# Replacing residues in a nanobody against a TonB domain protein

The target is a TonB C-terminal domain-containing protein from Chitinophagaceae.

Target sequence: MITLSSVTLAQKDTTIQSTADSIFQKVDLEAAFPGGNAGWRKYLENNLNAEVPAVNGARPRTYTVIIQFIVDTSGNLSDFKALTNHGFGMEQEVTRVIIKGPKWEPAIHNGRKVKAFRKQPVTFQVNRE

Starting nanobody, numbered sequentially: QVQLVESGGGSVQAGGSLRLSCAASGSTSGINIMGWYRQAPGKQRELVAAITRGGSTAYADFVKGRFTISRDNAKNTVYLQMNSLKPEDTAVYYCKARRLIFDGSLPGSDYWGQGTQVTVSS

Folding the sequences together gives this model.
């Protein structure tokens, strides 16, 4: 049985090195908008300008924008990055809405609040007129 | 059921101003976006401006700061202040209200007014 030496090596060294950066990419519970998905949907309904792509000339179709940001242990947001590049003002409008919004609920990992990345999709539906 | 009633259209000389209003009535609690489109004879309908319940605005490039959209949520009314009007602004202006059902992908319901004529003489 040779599992002893290989198990010890792979499990312990790899895990410790990846968490040394203090910003988690994989967590038990992701950072979330206050009130969860229902709160997020209501916030978008009131604040996202879904006409931005159409006003900027986007053709009729569905576009999914993905914005990455960091949520710290106090719920503050930082380091916004668009992971999509559909254009027509979409990435800027989603980023604006997230920045304008409230603090988020921090991510939870091993029972503790942690600083972590969050990737948030938002879908625009551009209709024919 | 939502009804939109536009007012404020008319004829003006170039350089003049008009203020359009659009009042929404009926089941208005879910209306998230209101705005204005226009259609000139022989042309496709085009978006002029839109505003969210939270006050975020978007304008077409041809507006170039001449028009201002605003909204009174308590009255379910959207306004378009149109300054420095040009003959090219002559069109029927339509109010649009949009109810978003936000699950990330589905379109909501769109409601349209009957339109109000704006005529700008040179």
């Amino acid at each position: 049985m040779i599992t002893l030496s290989s198990v010890t090596l792979a499990q312990k060294d790899t895990t410790i090195q990846s968490t040394a950066d203090s910003i988690f990419q994989k967590v038990d519970l992701e950072a979330a908008f206050p009130g969860g998905n229902a709160g997020w949907r209501k916030y978008l309904e009131n604040n996202l300008n879904a006409e931005v792509p159409a006003v900027n000339g986007a053709r009729p179709r569905t576009y999914t924008v993905i914005i990455q940001f960091i949520v710290d242990t106090s719920g503050n947001l930082s380091d916004f990055k668009a992971l999509t590049n559909h254009g027509f003002g979409m990435e800027q409008e989603v980023t604006r809405v997230i920045i304008k919004g409230p603090k988020w609920e921090p991510a939870i990992h091993n029972g503790r609040k942690v600083k972590a990345f969050r990737k948030q999709p938002v879908t625009f539906q551009v209709n024919r007129e | 059921q939502v009804q939109l009633v536009e007012s404020g259209g008319g004829s003006v000389q170039a350089g003049g101003s008009l203020r359009l209003s659009c009042a929404a009535s009926g089941s208005t609690s879910g209306i998230n976006i209101m705005g204005w489109y226009r259609q000139a004879p022989g042309k496709q309908r085009e978006l002029v401006a839109a505003i969210t319940r939270g006050g975020s605005t978007a304008y077409a490039d041809f507006v170039k700061g001449r028009f201002t959209i605003s909204r009174d949520n308590a009255k379910n009314t959207v306004y378009l202040q149109m300054n420095s009007l040009k003959p090219e602004d002559t069109a029927v202006y339509y109010c649009k209200a949009r109810r978003l059902i936000f699950d990330g992908s589905l379109p909501g319901s769109d409601y349209w007014g009957q339109g109000t004529q704006v005529t700008v003489s040179s």

All structures and binding outcomes here come from computation, not measurement.

## 1. Position 56, CDR2

How is predicted binding affected by Ser56 to Ala?

Result: Positively. Alanine gives up serine's hydrogen bond to target Arg96 but keeps the backbone bond to target Asn49. The hydroxyl seems dispensable here, though the contacts don't explain the gain. This variant becomes the baseline.

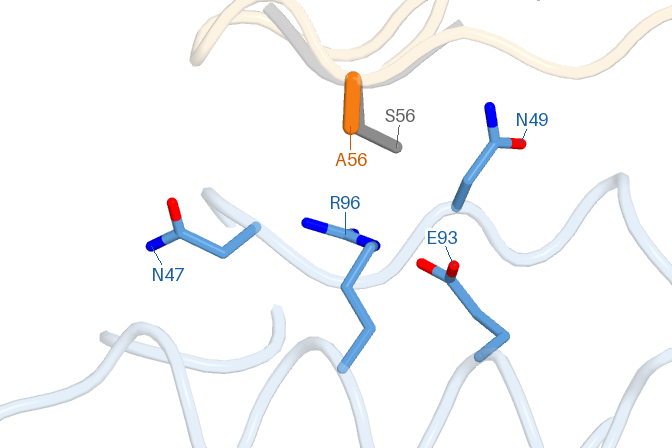
Ser56 to Ala near target Asn49, Glu93 and Arg96, with the old side chain gray, the new orange and the target's residues blue. Throughout, dashed lines are the polar contacts of just the one model drawn; only those that persist from model to model count as bonds in the text.

## 2. Position 106, CDR3

Does Leu106 to His make the modelled binder stickier?

Result: No, about equally sticky. Neither side chain holds a steady target contact, which may explain the indifference. The baseline stands.

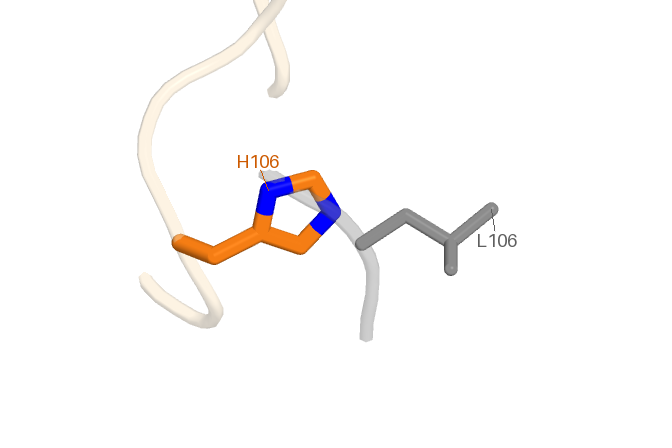
Leu106 to His, with the old binder laid onto the new pose.

## 3. Position 50, CDR2

Is Ala50 to Gln tolerated without loss of predicted affinity?

Result: Yes, with affinity about unchanged. Like alanine, glutamine hydrogen-bonds to target Asn49 and rests against target Glu51. Contacts gained and lost nearby may cancel out. Alanine stays.

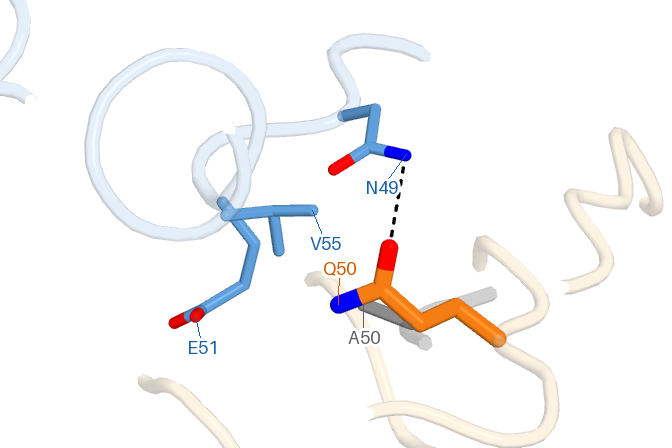
Ala50 to Gln beside target Asn49, Glu51 and Val55.

## 4. Positions 50 and 51, CDR2

Should we expect Ala50 to Met with Ile51 to Phe to leave binding intact?

Result: No, expect a change much for the worse. The model cannot place this variant reliably. Baseline Ala50 lies against target Glu51, while Ile51 only grazes target Asn49. Added bulk may distort this stretch, but either replacement could be responsible.

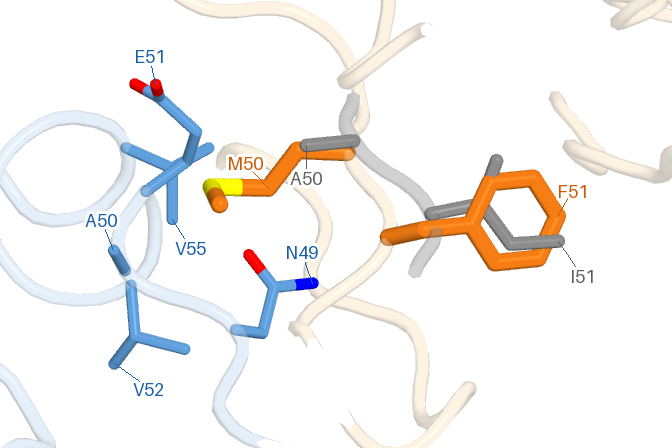
Ala50 to Met and Ile51 to Phe, laid onto the earlier pose near target Asn49 and Glu51.

## 5. Position 59, CDR2

Is predicted binding impaired by Tyr59 to Ile?

Result: Not at all; it's enhanced. Tyrosine brushes target Val55 and Asn56, isoleucine only Val55. Binder Ala58 now also meets that valine, and binder Asp103 reaches target Arg41, although binder Tyr37 loses its bond to target Glu51. The benefit may therefore be indirect. Ile59 joins the baseline.

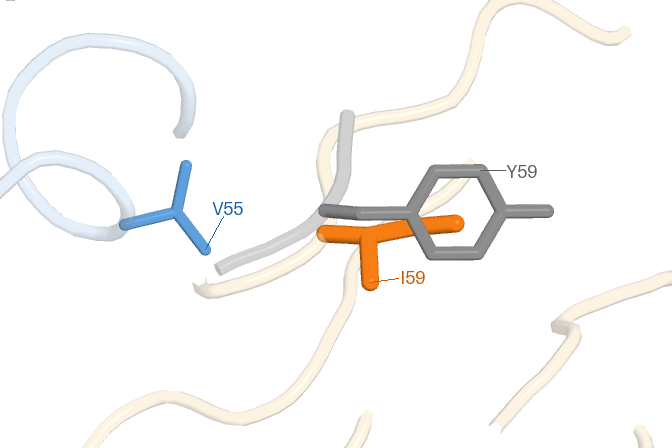
Tyr59 to Ile beside target Val55.

## 6. Positions 98 and 102, CDR3

What happens to predicted binding with Arg98 to Gly and Phe102 to Pro?

Result: It likely drops sharply, and no reliable pose emerges. In the baseline, Arg98 forms a salt bridge with target Glu51, and Phe102 lies against target Leu44, Glu45 and Leu48. Glycine has no charge and proline no aromatic ring; either loss could matter.

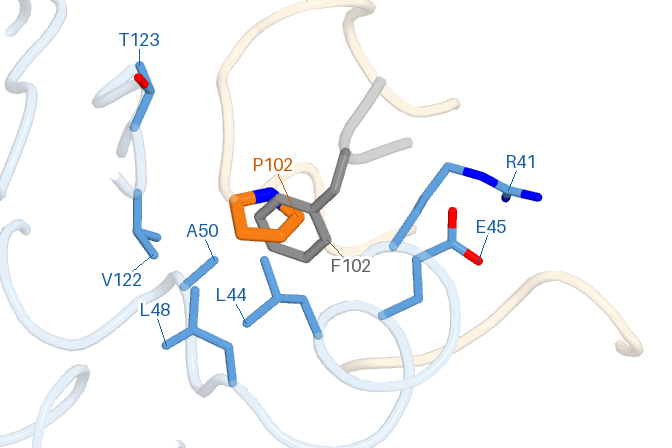
Phe102 to Pro, laid onto the earlier pose near target Leu44, Glu45 and Leu48.

## 7. Position 58, CDR2

How does Ala58 to Ile affect modelled binding?

Result: Very negatively, leaving no dependable pose. Alanine's methyl group nestles against target Val52 and Val55. Isoleucine is hydrophobic too, but probably too large for so close a fit.

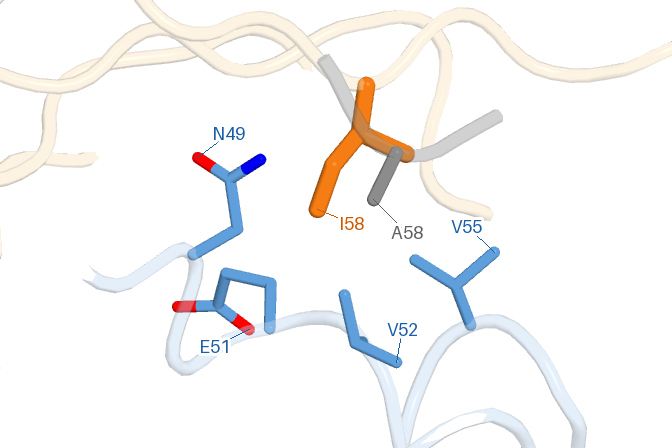
Ala58 to Ile beside target Val52 and Val55.

## 8. Positions 52 and 57, CDR2

Do Thr52 to Ser and Thr57 to Ala together make the binder stickier in the model?

Result: Yes, stickier. Position 52 still presses against target Asn49, and position 57 still skims it. Smaller side chains may let the loop settle better, though this variant cannot divide the credit. Both enter the baseline.

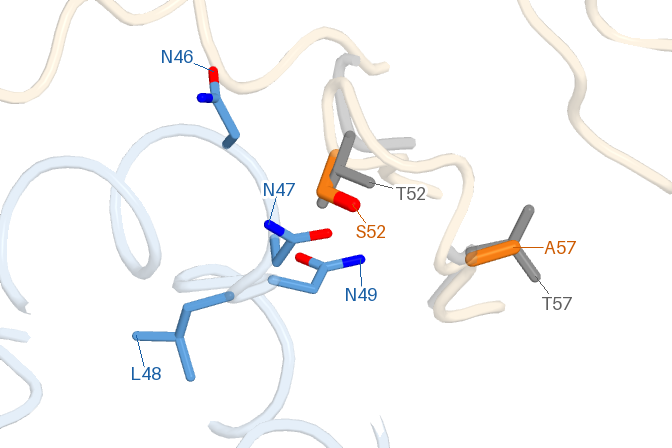
Thr52 to Ser and Thr57 to Ala near target Asn47 and Asn49.

## 9. Position 56, CDR2

Is Ala56 to Val tolerated without loss of computed affinity?

Result: No, much affinity is lost. Valine keeps the backbone bond to target Asn49 and adds contact with target Arg96, while binder Phe102 loses its backbone bond to target Glu45. A branched, greasy group may crowd this polar spot.

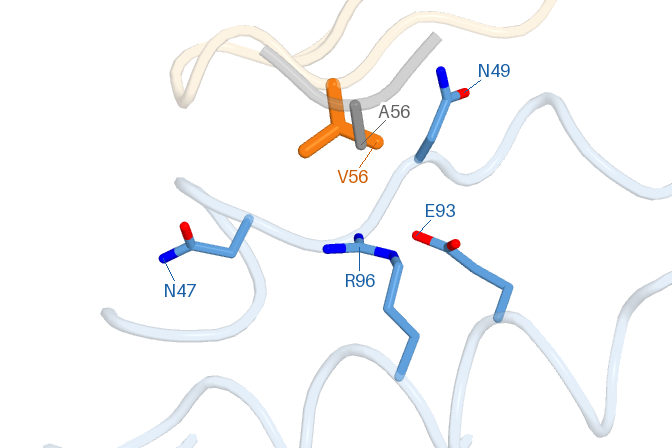
Ala56 to Val near target Asn49, Glu93 and Arg96.

## 10. Positions 53 and 100, CDR2 and CDR3

Should we expect Arg53 to Gln with Leu100 to Ser to change binding?

Result: Yes, greatly and for the worse. Arginine lies along target Asn46 and hydrogen-bonds to it; glutamine hardly reaches it. Serine loses leucine's faint contact with target Ala50, and binder Phe102 leaves target Arg41. The two replacements' effects cannot be separated.

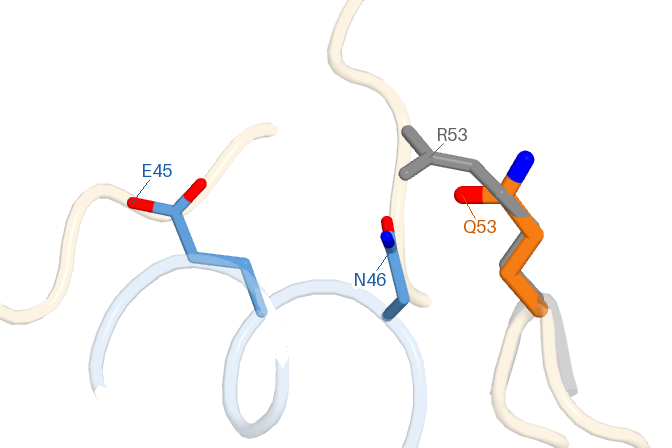
Arg53 to Gln near target Glu45 and Asn46.

## 11. Position 53, CDR2

Is modelled binding impaired by Arg53 to Ala?

Result: No, it's preserved. Alanine still touches target Asn46 without the hydrogen bond, so that bond appears unnecessary. This hints that Leu100 to Ser contributes to the previous loss. The baseline keeps arginine.

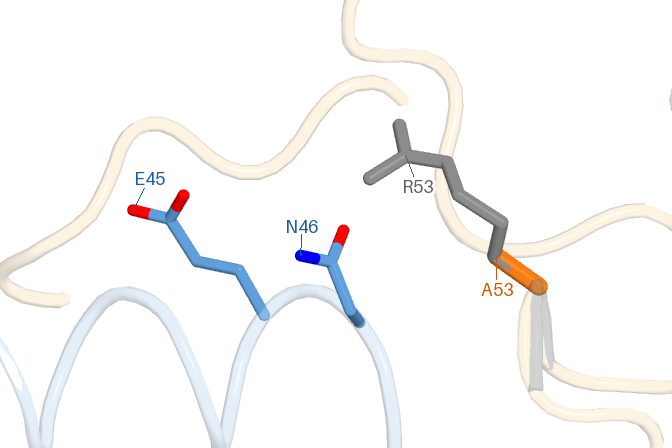
Arg53 to Ala near target Glu45 and Asn46.

## 12. Positions 53 and 105, CDR2 and CDR3

What happens to computed binding in the variant with Arg53 to Ile and Ser105 to Ala?

Result: It likely goes down, even though binder Asp103 gains a salt bridge with target Arg41. Isoleucine contacts target Asn46 much as the tolerated alanine does, and position 105 has no steady partner before or after. The contacts leave the decline unexplained.

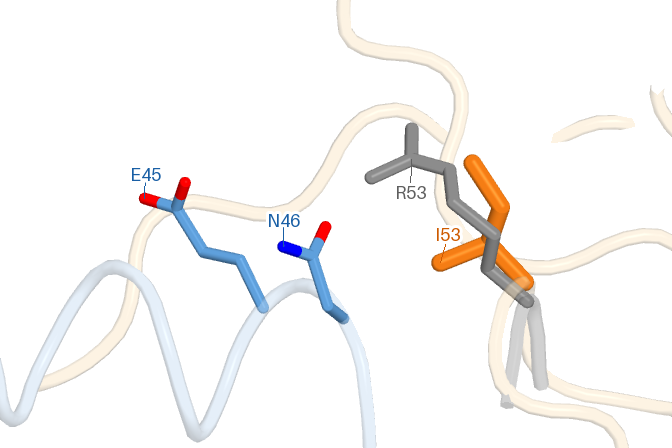
Arg53 to Ile near target Glu45 and Asn46.

## 13. Position 52, CDR2

How is predicted binding affected by returning Ser52 to Thr?

Result: Negatively. Both residues sit against target Asn49, and binder Ile33 even regains contact with target Ala50. Threonine's extra methyl may fit less well, suggesting that serine supplies at least part of variant 8's gain. Ser52 stays.

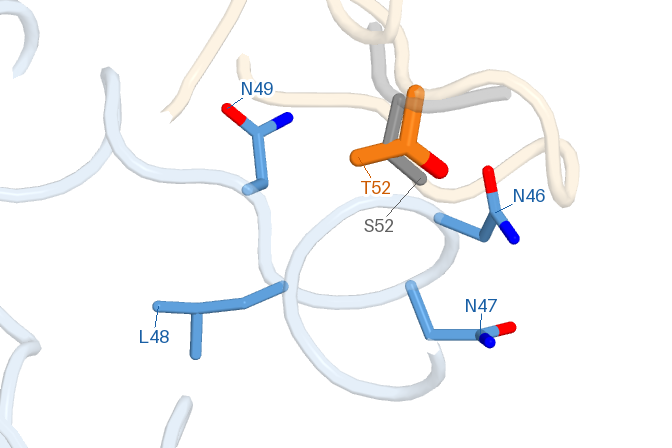
Ser52 to Thr near target Asn47 and Asn49.

## 14. Positions 50 and 54, CDR2

Do Ala50 to Arg and Gly54 to Asp make the modelled binder stickier?

Result: No, far less sticky, with no trustworthy pose. Arginine might complement target Glu51 but needs much more room than alanine. Gly54 makes a backbone-to-backbone bond with target Asn46, in a geometry aspartate may disfavor. Either could be the cause.

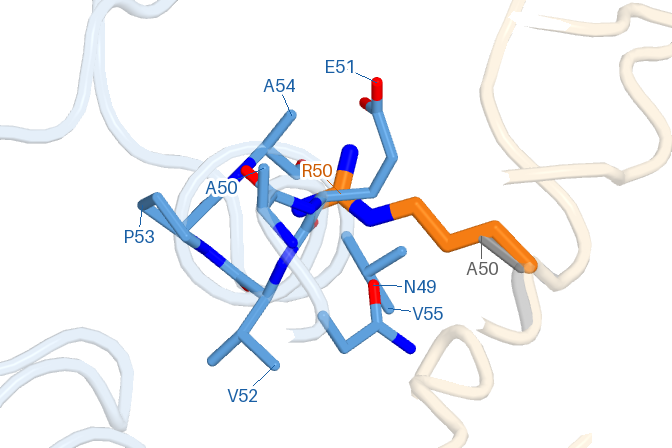
Ala50 to Arg, laid onto the earlier pose near target Asn49, Glu51 and Val55.

## 15. Positions 56 and 106, CDR2 and CDR3

Are Ala56 to Ser and Leu106 to His tolerated without loss of predicted affinity?

Result: Yes, and affinity even improves. Serine retains the backbone bond to target Asn49 and adds hydrogen bonds to target Glu93 and Arg96, while binder Gly54 gains one to target Lys100. His106 has no steady contact. Alanine beats serine in variant 1, so the intervening replacements may have repositioned the hydroxyl, though histidine could also contribute. Both are kept.

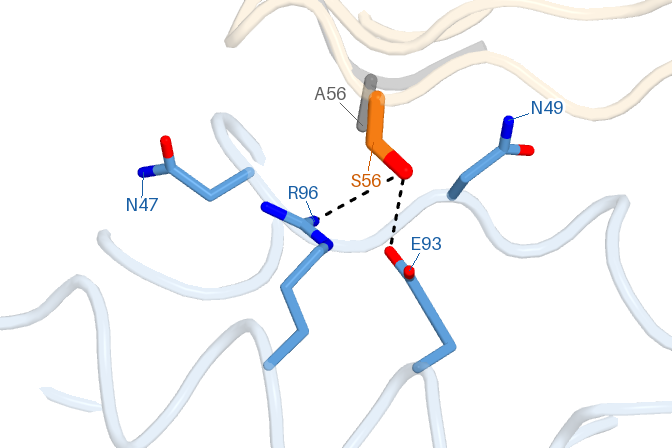
Ala56 to Ser near target Asn49, Glu93 and Arg96.

## What this target wants

The best design is variant 15, predicted to bind far better than the start. Its net replacements are Thr52 to Ser, Thr57 to Ala, Tyr59 to Ile and Leu106 to His.

Final sequence: QVQLVESGGGSVQAGGSLRLSCAASGSTSGINIMGWYRQAPGKQRELVAAISRGGSAAIADFVKGRFTISRDNAKNTVYLQMNSLKPEDTAVYYCKARRLIFDGSHPGSDYWGQGTQVTVSS

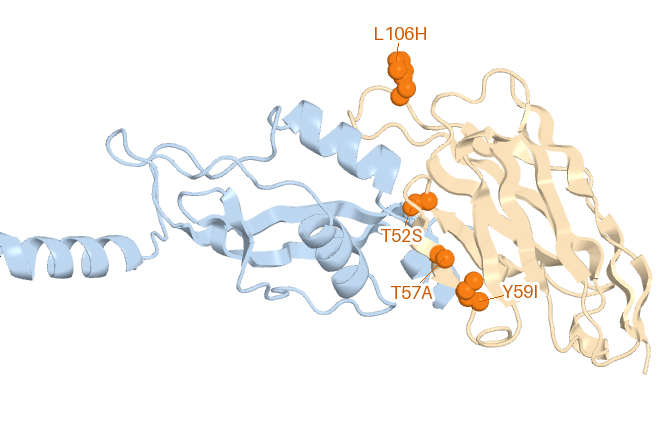
The final complex, with the target pale blue, the binder pale orange and side chains differing from the start as orange spheres.

The predictions favor a compact CDR2, with backbone bonds from binder positions 50, 54 and 56 to target Asn46 and Asn49. They prefer serine at 52, alanine at 58 against the target's valines, and isoleucine over tyrosine at 59. Position 56 suits alanine or serine, depending on context. Position 50 accepts alanine or glutamine, and 53 arginine or alanine.

In CDR3, the favored designs keep aromatic Phe102 against target Leu44 and Leu48, and positive Arg98 paired with target Glu51, although these are only tested together.

The clearest things to avoid are branched side chains at binder positions 52, 56 and 58. Replacing Ile51, Gly54, Leu100 or Ser105 also calls for caution, since each change appears only within a pair predicted to weaken binding.